# Substitutions in a minibinder against a Defective in cullin neddylation protein

Target, from Umbelopsis (possibly one domain of the protein): MGYFTKDEWMDGMRNLNVTNNEDLKAKIFDMEESLQDERQFKDFYSFVFPFAKTKTQKSMDVEVALALWEIVLKDRYAHVPLFIDFIRKQEPIKVVNKDQWTSFLDFCKVISVDLSNFDPLSSWPVLFDEYVEWRRDNGL

Starting binder, 71 residues: MTAEELVEELLDFFERRIEERREDGESGSETNILDVILAAIIGRRLARRKGLSPDDVVDAVIDYFQRRLEQ

Folding the sequences together gives this model.
């Protein structure tokens, strides 16, 4: 059994308004270019979590999350390589839940890389407080 | 490594997650094609990191899913 039936594939193609593989490929490139728009990127980023988690865990293995952050976010936000380094060195978690995943994009957008506007009284996941503390303790 | 090998590794990794979404009834024709698009975008970005042609990897993703339709 494959991933899709023929009918599901053809219905998906119709919903994208494409009729052949060359048009599908062009659509994929167009959709990736649209990710420069912040709203489109947020939707894409949010879809990665259900794609990557398992049903039984309702969470993503941390190594999967690190790989996906590197693929999806690293070139977009300066926090990303530092946050990956924090997780690899301190090993504070073994899985990433949905709140941590979705909030990390918001954190990257709102909090300056020098941490000057971080407020410890904000309602960020505790993991992000730990990241900020780690950076300050290590002069990073 | 080749574009086809990269795509096999990527999709074998995510295969169970795609099947679980189908089994839960969350999958529709629109949702199913979005999985293909997501895999293609991730694959294209991985291709750049590995020094492979992004176009070749996207072709390999589409071919991978289409070959499995014919079964």
């Amino acid at each position: 059994m494959g991933y899709f039936t023929k009918d599901e594939w053809m219905d998906g193609m119709r919903n994208l308004n494409v009729t052949n593989n060359e048009d599908l490929k062009a659509k994929i490139f167009d959709m990736e270019e649209s990710l420069q728009d912040e709203r489109q990127f947020k939707d894409f980023y949010s879809f990665v979590f259900p794609f990557a988690k398992t049903k039984t865990q309702k969470s993503m293995d941390v190594e999967v999350a690190l790989a996906l952050w590197e693929i999806v976010l690293k070139d977009r936000y300066a926090h990303v390589p530092l946050f990956i380094d924090f997780i690899r060195k301190q090993e504070p978690i073994k899985v990433v839940n949905k709140d941590q995943w979705t909030s990390f994009l918001d954190f990257c957008k709102v909090i300056s890389v020098d941490l000057s506007n971080f407020d410890p009284l904000s309602s960020w996941p505790v993991l992000f407080d730990e990241y900020v503390e780690w950076r300050r303790d290590n002069g990073l | 490594m080749t574009a086809e090998e990269l795509v096999e590794e990527l999709l074998d990794f995510f295969e169970r997650r795609i099947e679980e979404r189908r089994e839960d009834g969350e999958s529709g024709s629109e949702t199913n094609i979005l999985d293909v698009i997501l895999a293609a975008i991730i694959g294209r970005r991985l291709a750049r990191r590995k020094g492979l042609s992004p176009d070749d990897v996207v072709d390999a993703v589409i071919d991978y899913f289409q070959r499995r339709l014919e079964q």

At the start, binder helix 2 lay across a hydrophobic stretch of the target that included W9, L16, I28, M31, F47 and F51. Helix 1 reached target Y3 and F51 through K55, while helix 3 met target Y3, F4, W9 and K25. All structures and binding changes were computed, not measured in the lab.

## 1. R21F+D24N+L46V+D55V

R21F+D24N+L46V+D55V weakened predicted binding. Binder position 21 lost its packing on target F47, position 24 lost its salt bridge to target K55, and position 55 now only grazed target K25 and F29. V46 still met target I71. Any of the losses could have contributed, and the starting design remained the running best.

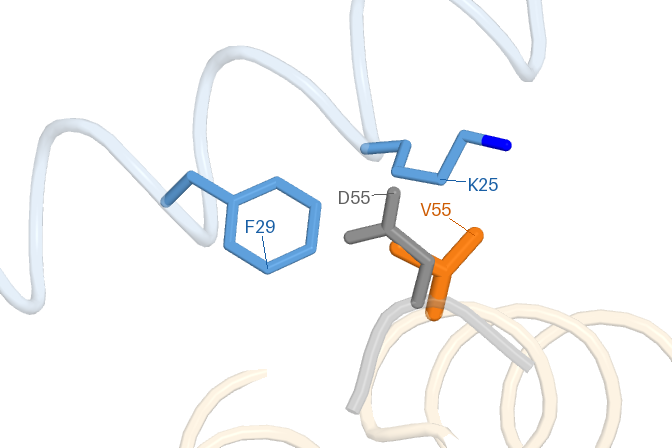
D55V near target K25 and F29, with the old side chain gray, the new one orange and target residues blue. In every panel, a dashed line is a polar contact in that particular model; the text counts only contacts that most of the models share.

## 2. D24E

D24E: no change in predicted binding. The longer acid in this binder loop still lay against target K55 but gave up the salt bridge, suggesting that this charge pair was dispensable. The substitution was not kept.

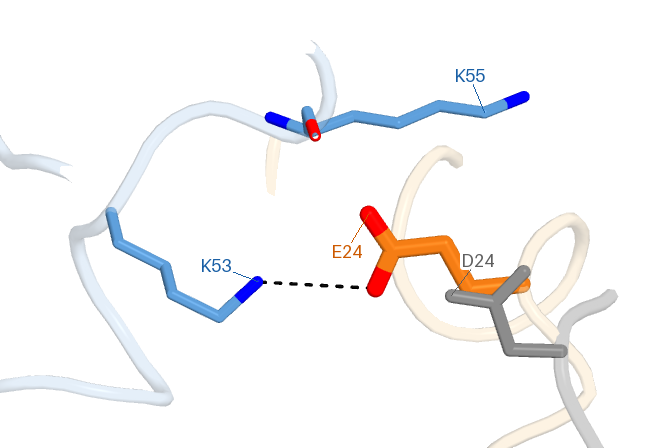
D24E near target K53 and K55.

## 3. D24F+N32Q+D35E+I37V

Bottom line on D24F+N32Q+D35E+I37V: predicted binding unaffected. Binder F24 replaced the salt bridge with packing on target K55 and T56. Q32 and E35 retained target F4 and F51, respectively, while the shorter V37 held target I28 and M31 but lost L16. The set was dropped.

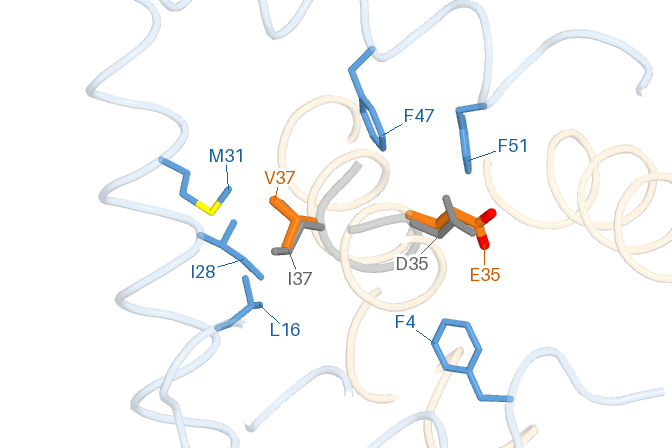
I37V and D35E among target F4, L16, I28, M31, F47 and F51.

## 4. E70S

Relative to the running best, E70S made the modelled interaction neither stronger nor weaker. Binder E70, near the chain's end, had no lasting target contact. Serine formed hydrogen bonds to the backbone of target F4 and K6, but these brought no apparent advantage and it was not kept.

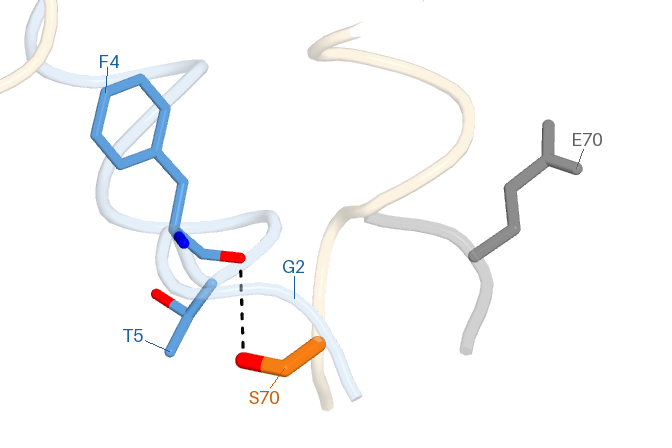
E70S near target G2, F4 and T5, with the old binder laid onto the new pose.

## 5. R17A

The binder bearing R17A was predicted to stick about as well as the running best. In helix 1, arginine had packed on target F51 and A52 and hydrogen-bonded to the backbone of A52 and K53. Alanine retained only A52, but binder R21 gained packing and a hydrogen bond at target F51, perhaps compensating. The starting design stayed in place.

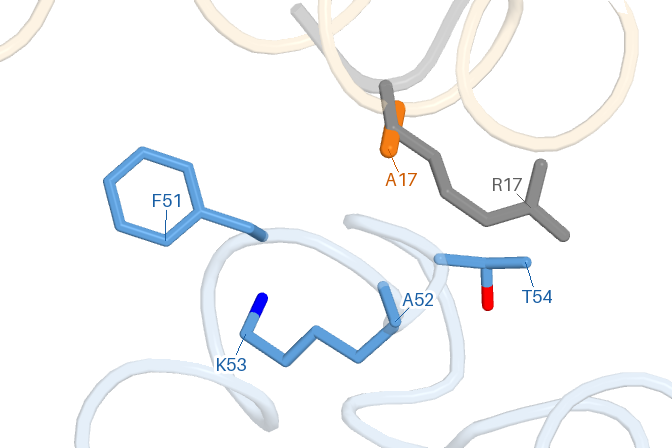
R17A beside target F51, A52, K53 and T54.

## 6. R17A+R22Y+L38T+L69I

R17A+R22Y+L38T+L69I improved predicted binding and became the running best. Binder Y22 traded a salt bridge to target E8 and a hydrogen bond to Y3 for packing on both Y3 and F4, a natural setting for an aromatic ring. I69 added target K6 to F4 and W9. The smaller T38 kept target F47 and F51 but released F44 and V48, and A17 again touched only target A52. R17A alone had been neutral, so the gain probably involved the other substitutions, though none was isolated.

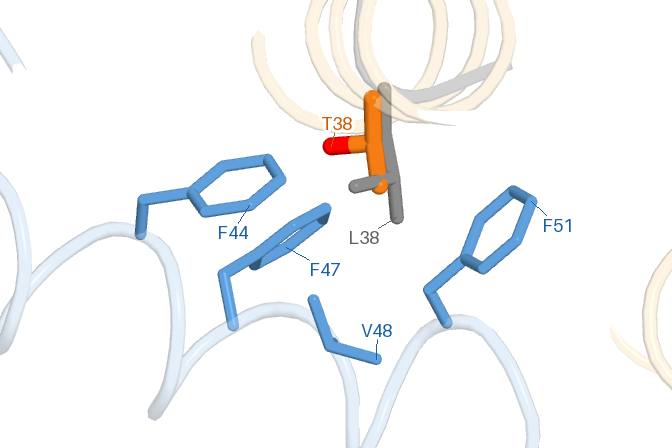
L38T facing target F44, F47, V48 and F51.

## 7. I37M+R44N+I62F+I69W

I37M+R44N+I62F+I69W: a far worse binder by prediction, and discarded. No reliable bound arrangement emerged, so new contacts could not be read. Binder I37, I62 and I69 had packed on target residues including L16, L24 and W9, and R44 had paired with target E32. Crowding by two large rings or loss of that salt bridge were possible causes.

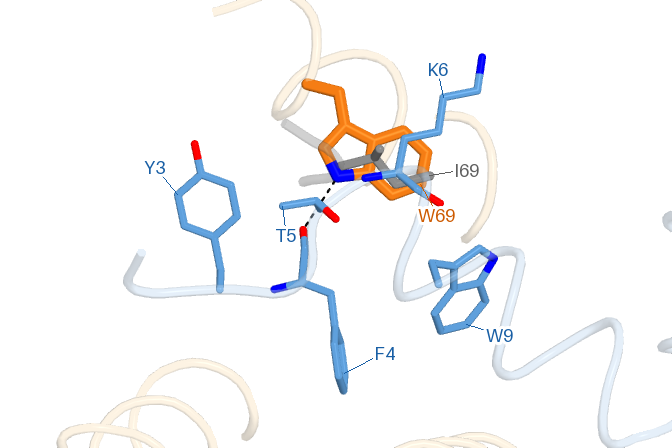
I69W with target Y3, F4, T5, K6 and W9.

## 8. Y22F+D24E+D59F+E70D

Bottom line on Y22F+D24E+D59F+E70D: poorer predicted binding. Binder F22 and E24 preserved their predecessors' contacts. F59 touched target E22 and K25 but could not form the former salt bridge to K25. D70 kept a backbone hydrogen bond to target F4 while losing packing on G2 and F4. These last two changes were the likelier culprits, and the set was dropped.

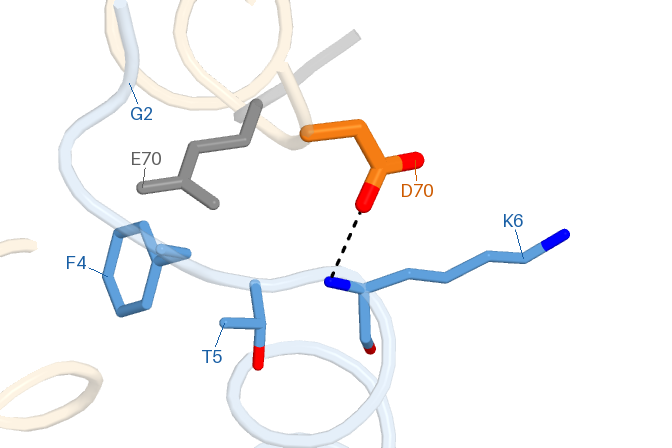
E70D beside target G2, F4, T5 and K6.

## 9. F13M+E20N+T38A+R45H

Relative to the running best, F13M+E20N+T38A+R45H left the modelled interaction about as strong, and was not kept. Binder M13 reached target A67 as well as V64, and A38 still met target F47 and F51. N20 lost a hydrogen bond to the backbone of target K55. H45 gave up a salt bridge to target E32 and a hydrogen bond to V72, suggesting these polar links were not essential.

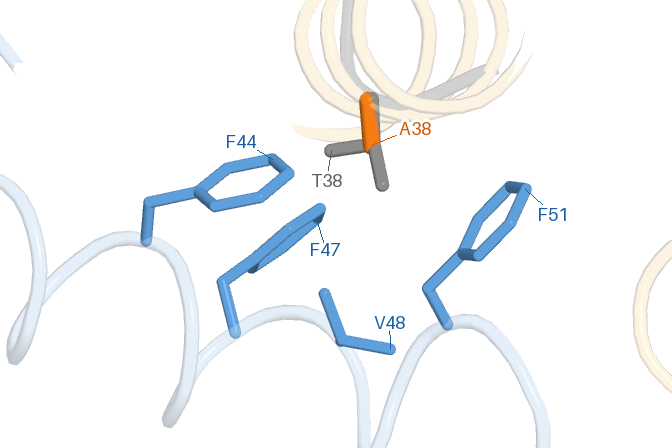
T38A facing target F44, F47, V48 and F51.

## 10. I18L+Y22R+T38A+R49Q

The binder bearing I18L+Y22R+T38A+R49Q was expected to hold the target as well as the running best, which stayed. Binder L18 and A38 preserved the earlier packing, and Q49 hydrogen-bonded to the backbone of target E70 and I71. R22 packed on target Y3 and F4 and restored the E8 salt bridge, so a ring at position 22 did not appear necessary.

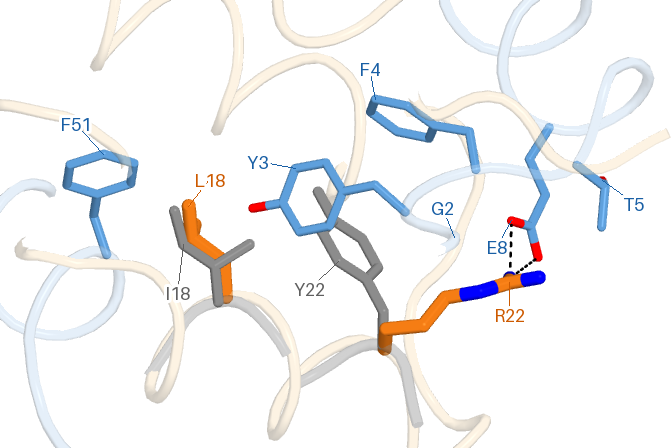
Y22R and I18L near target G2, Y3, F4, T5, E8 and F51.

## 11. S29L+Y64F+F65W+I69M

S29L+Y64F+F65W+I69M had no effect on predicted binding and was set aside. Binder L29 lost target E8 and D11. F64, lacking the hydroxyl, no longer engaged target Y3, and W65 also lost Y3 while holding F4 and W9. The flexible M69 added target T5, possibly offsetting these losses.

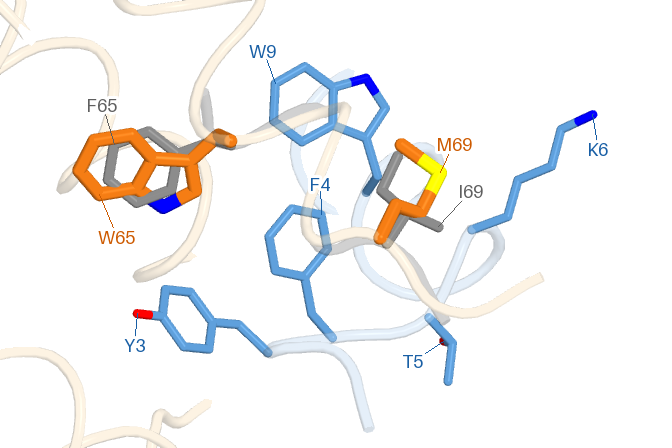
I69M and F65W against target Y3, F4, T5, K6 and W9.

## 12. S29G

S29G: no change in computed binding. Serine, early in binder helix 2, had rested on target E8 and D11, which glycine only brushed. That side chain seemed to contribute little, and the running best stood.

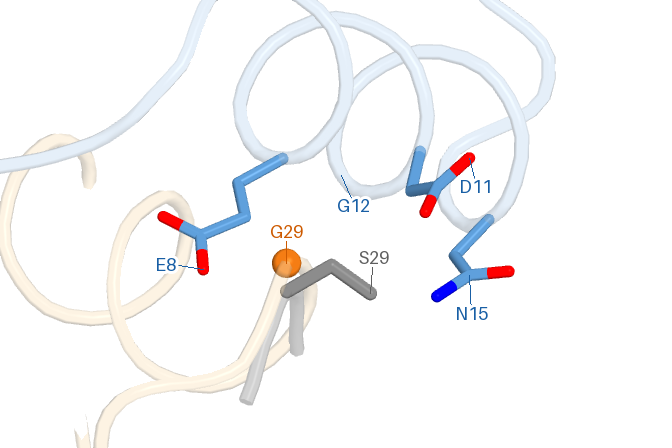
S29G near target E8, D11, G12 and N15.

## 13. E19M

Bottom line on E19M: predicted binding unaffected. Glutamate and methionine in binder helix 1 both packed on target Y3, suggesting that this contact needed no charge. E19 was retained.

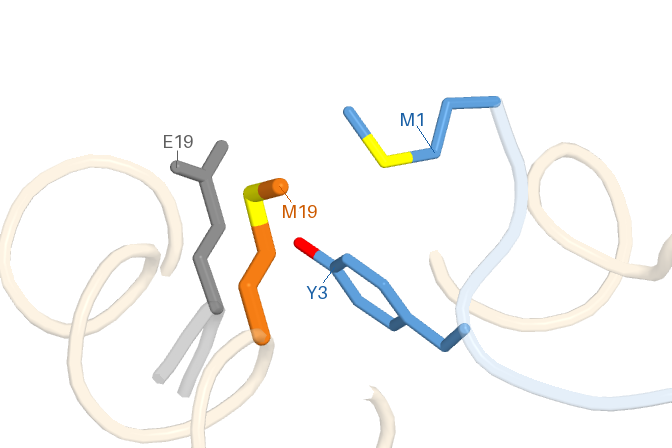
E19M beside target M1 and Y3.

## 14. I33M

Relative to the running best, I33M made the modelled interaction stronger, and it was carried forward. Isoleucine in binder helix 2 had packed on target W9, G12 and L16. Methionine kept these and also reached M13 and L24, so its longer, unbranched side chain probably filled this hydrophobic pocket more fully. Elsewhere, binder A17 and E20 gained contact with target T54, while binder Y64 largely let go of target Y3.

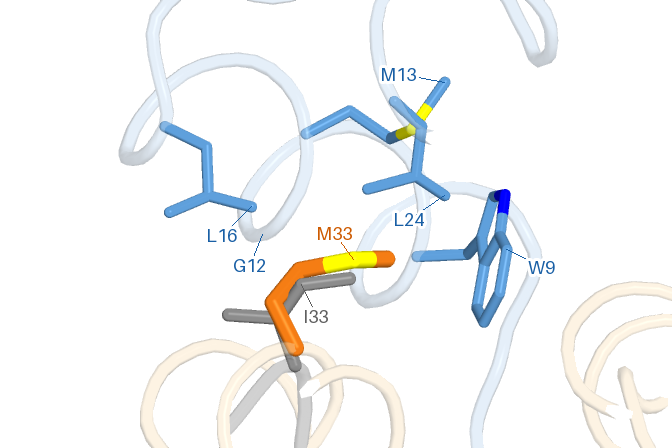
I33M among target W9, G12, M13, L16 and L24.

## 15. R21W+L46P+I62V+Y64D

The binder bearing R21W+L46P+I62V+Y64D was predicted to stick far worse than the running best, with no dependable placement on the target, and was discarded. Binder R21 had hydrogen-bonded to the backbone of target P50 and F51. L46 had packed on target I71, I62 on target L24, K25 and I28, and Y64 had only skimmed target Y3. Proline may have disrupted helix 2, but its effect could not be separated from the others.

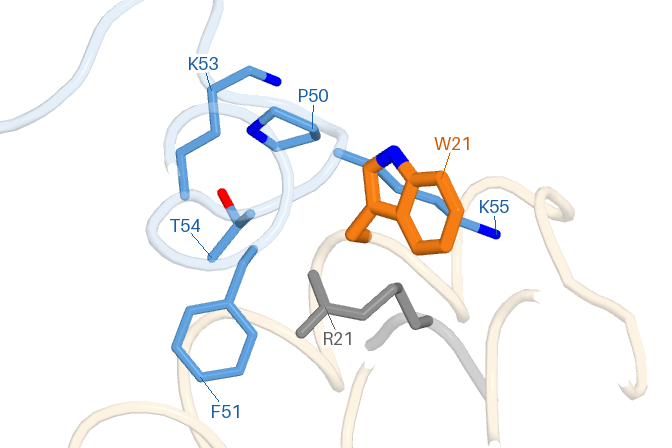
R21W near target P50, F51, K53, T54 and K55, with the variant laid onto the earlier design's pose.

## 16. L34T+I37L+R45Y+R68E

L34T+I37L+R45Y+R68E left predicted binding unchanged and was not kept. Binder T34 lost target F47, while L37 added target I28 to L16 and M31. Y45 exchanged the salt bridge to target E32 for packing on F44 and V72. Despite its reversed charge, E68 still bonded to target Y3 through the backbone, an interaction that needs no particular side chain.

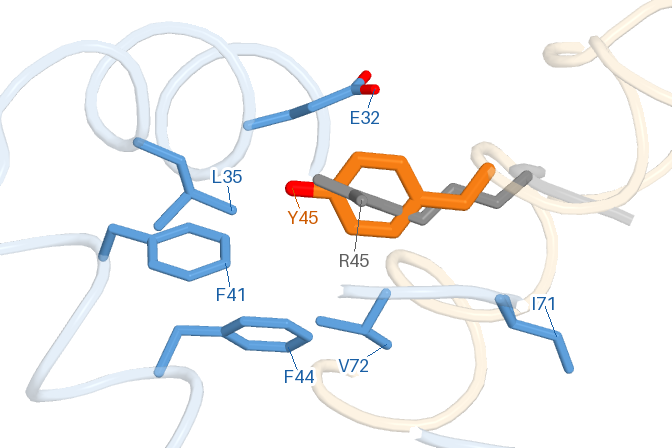
R45Y among target E32, L35, F41, F44, I71 and V72.

## 17. V58D

V58D: a better binder by prediction, and the new running best. Valine in binder helix 3 had touched target I28. Aspartate kept that contact and added target K25, whose positive charge plausibly favored a nearby acid, although the two formed no salt bridge. Binder I41 and R44 also gained packing on target M31 and I28, respectively, while binder R45 lost its salt bridge to target E32.

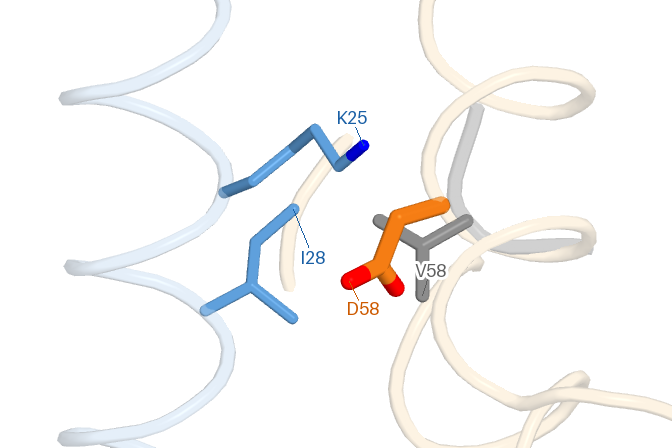
V58D beside target K25 and I28.

## The resulting binder

The best design overall carried R17A+R22Y+I33M+L38T+V58D+L69I. Its predicted binding was far better than that of the start, and its interface was modelled with confidence.

Final sequence: MTAEELVEELLDFFERAIEERYEDGESGSETNMLDVITAAIIGRRLARRKGLSPDDVDDAVIDYFQRRIEQ

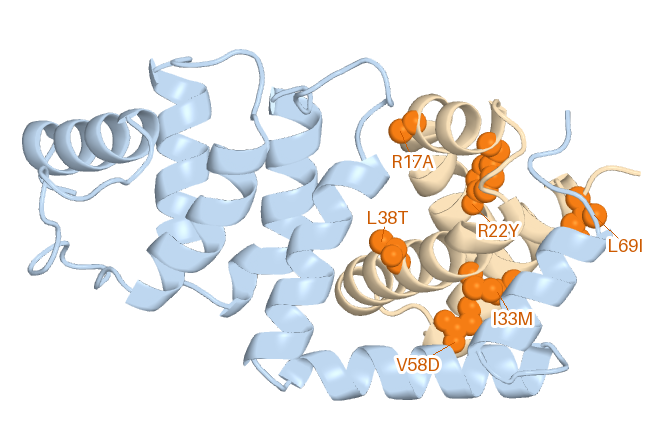
The whole final complex, with the target pale blue, the binder pale orange and side chains that differ from the start as orange spheres.

## What this target wants

The predictions favored a hydrophobic face on binder helix 2, with a long, flexible methionine at 33 reaching target W9, M13, L16 and L24, and aliphatic side chains at 37 and 41 against target M31. Small residues sufficed at binder 38, facing target F47 and F51, and at 17, facing target A52. Target Y3, F4 and W9 were covered by tyrosine or arginine at binder 22, an aromatic ring at 65, and isoleucine or methionine at 69.

Acids were favored around target K25. Binder D58 helped on its own, and D55 and D59 formed salt bridges there in the final model. Binder positions 19, 24, 29 and 45 appeared more forgiving, and extra hydrogen bonds alone did not ensure a predicted gain.

The predictions argued against hydrophobic replacements for binder D55 or D59, aromatic rings at 21, bulky rings at 62 and 69 together, loss of R44, and proline within helix 2. Each of these appeared only alongside other substitutions, so those cautions remain tentative.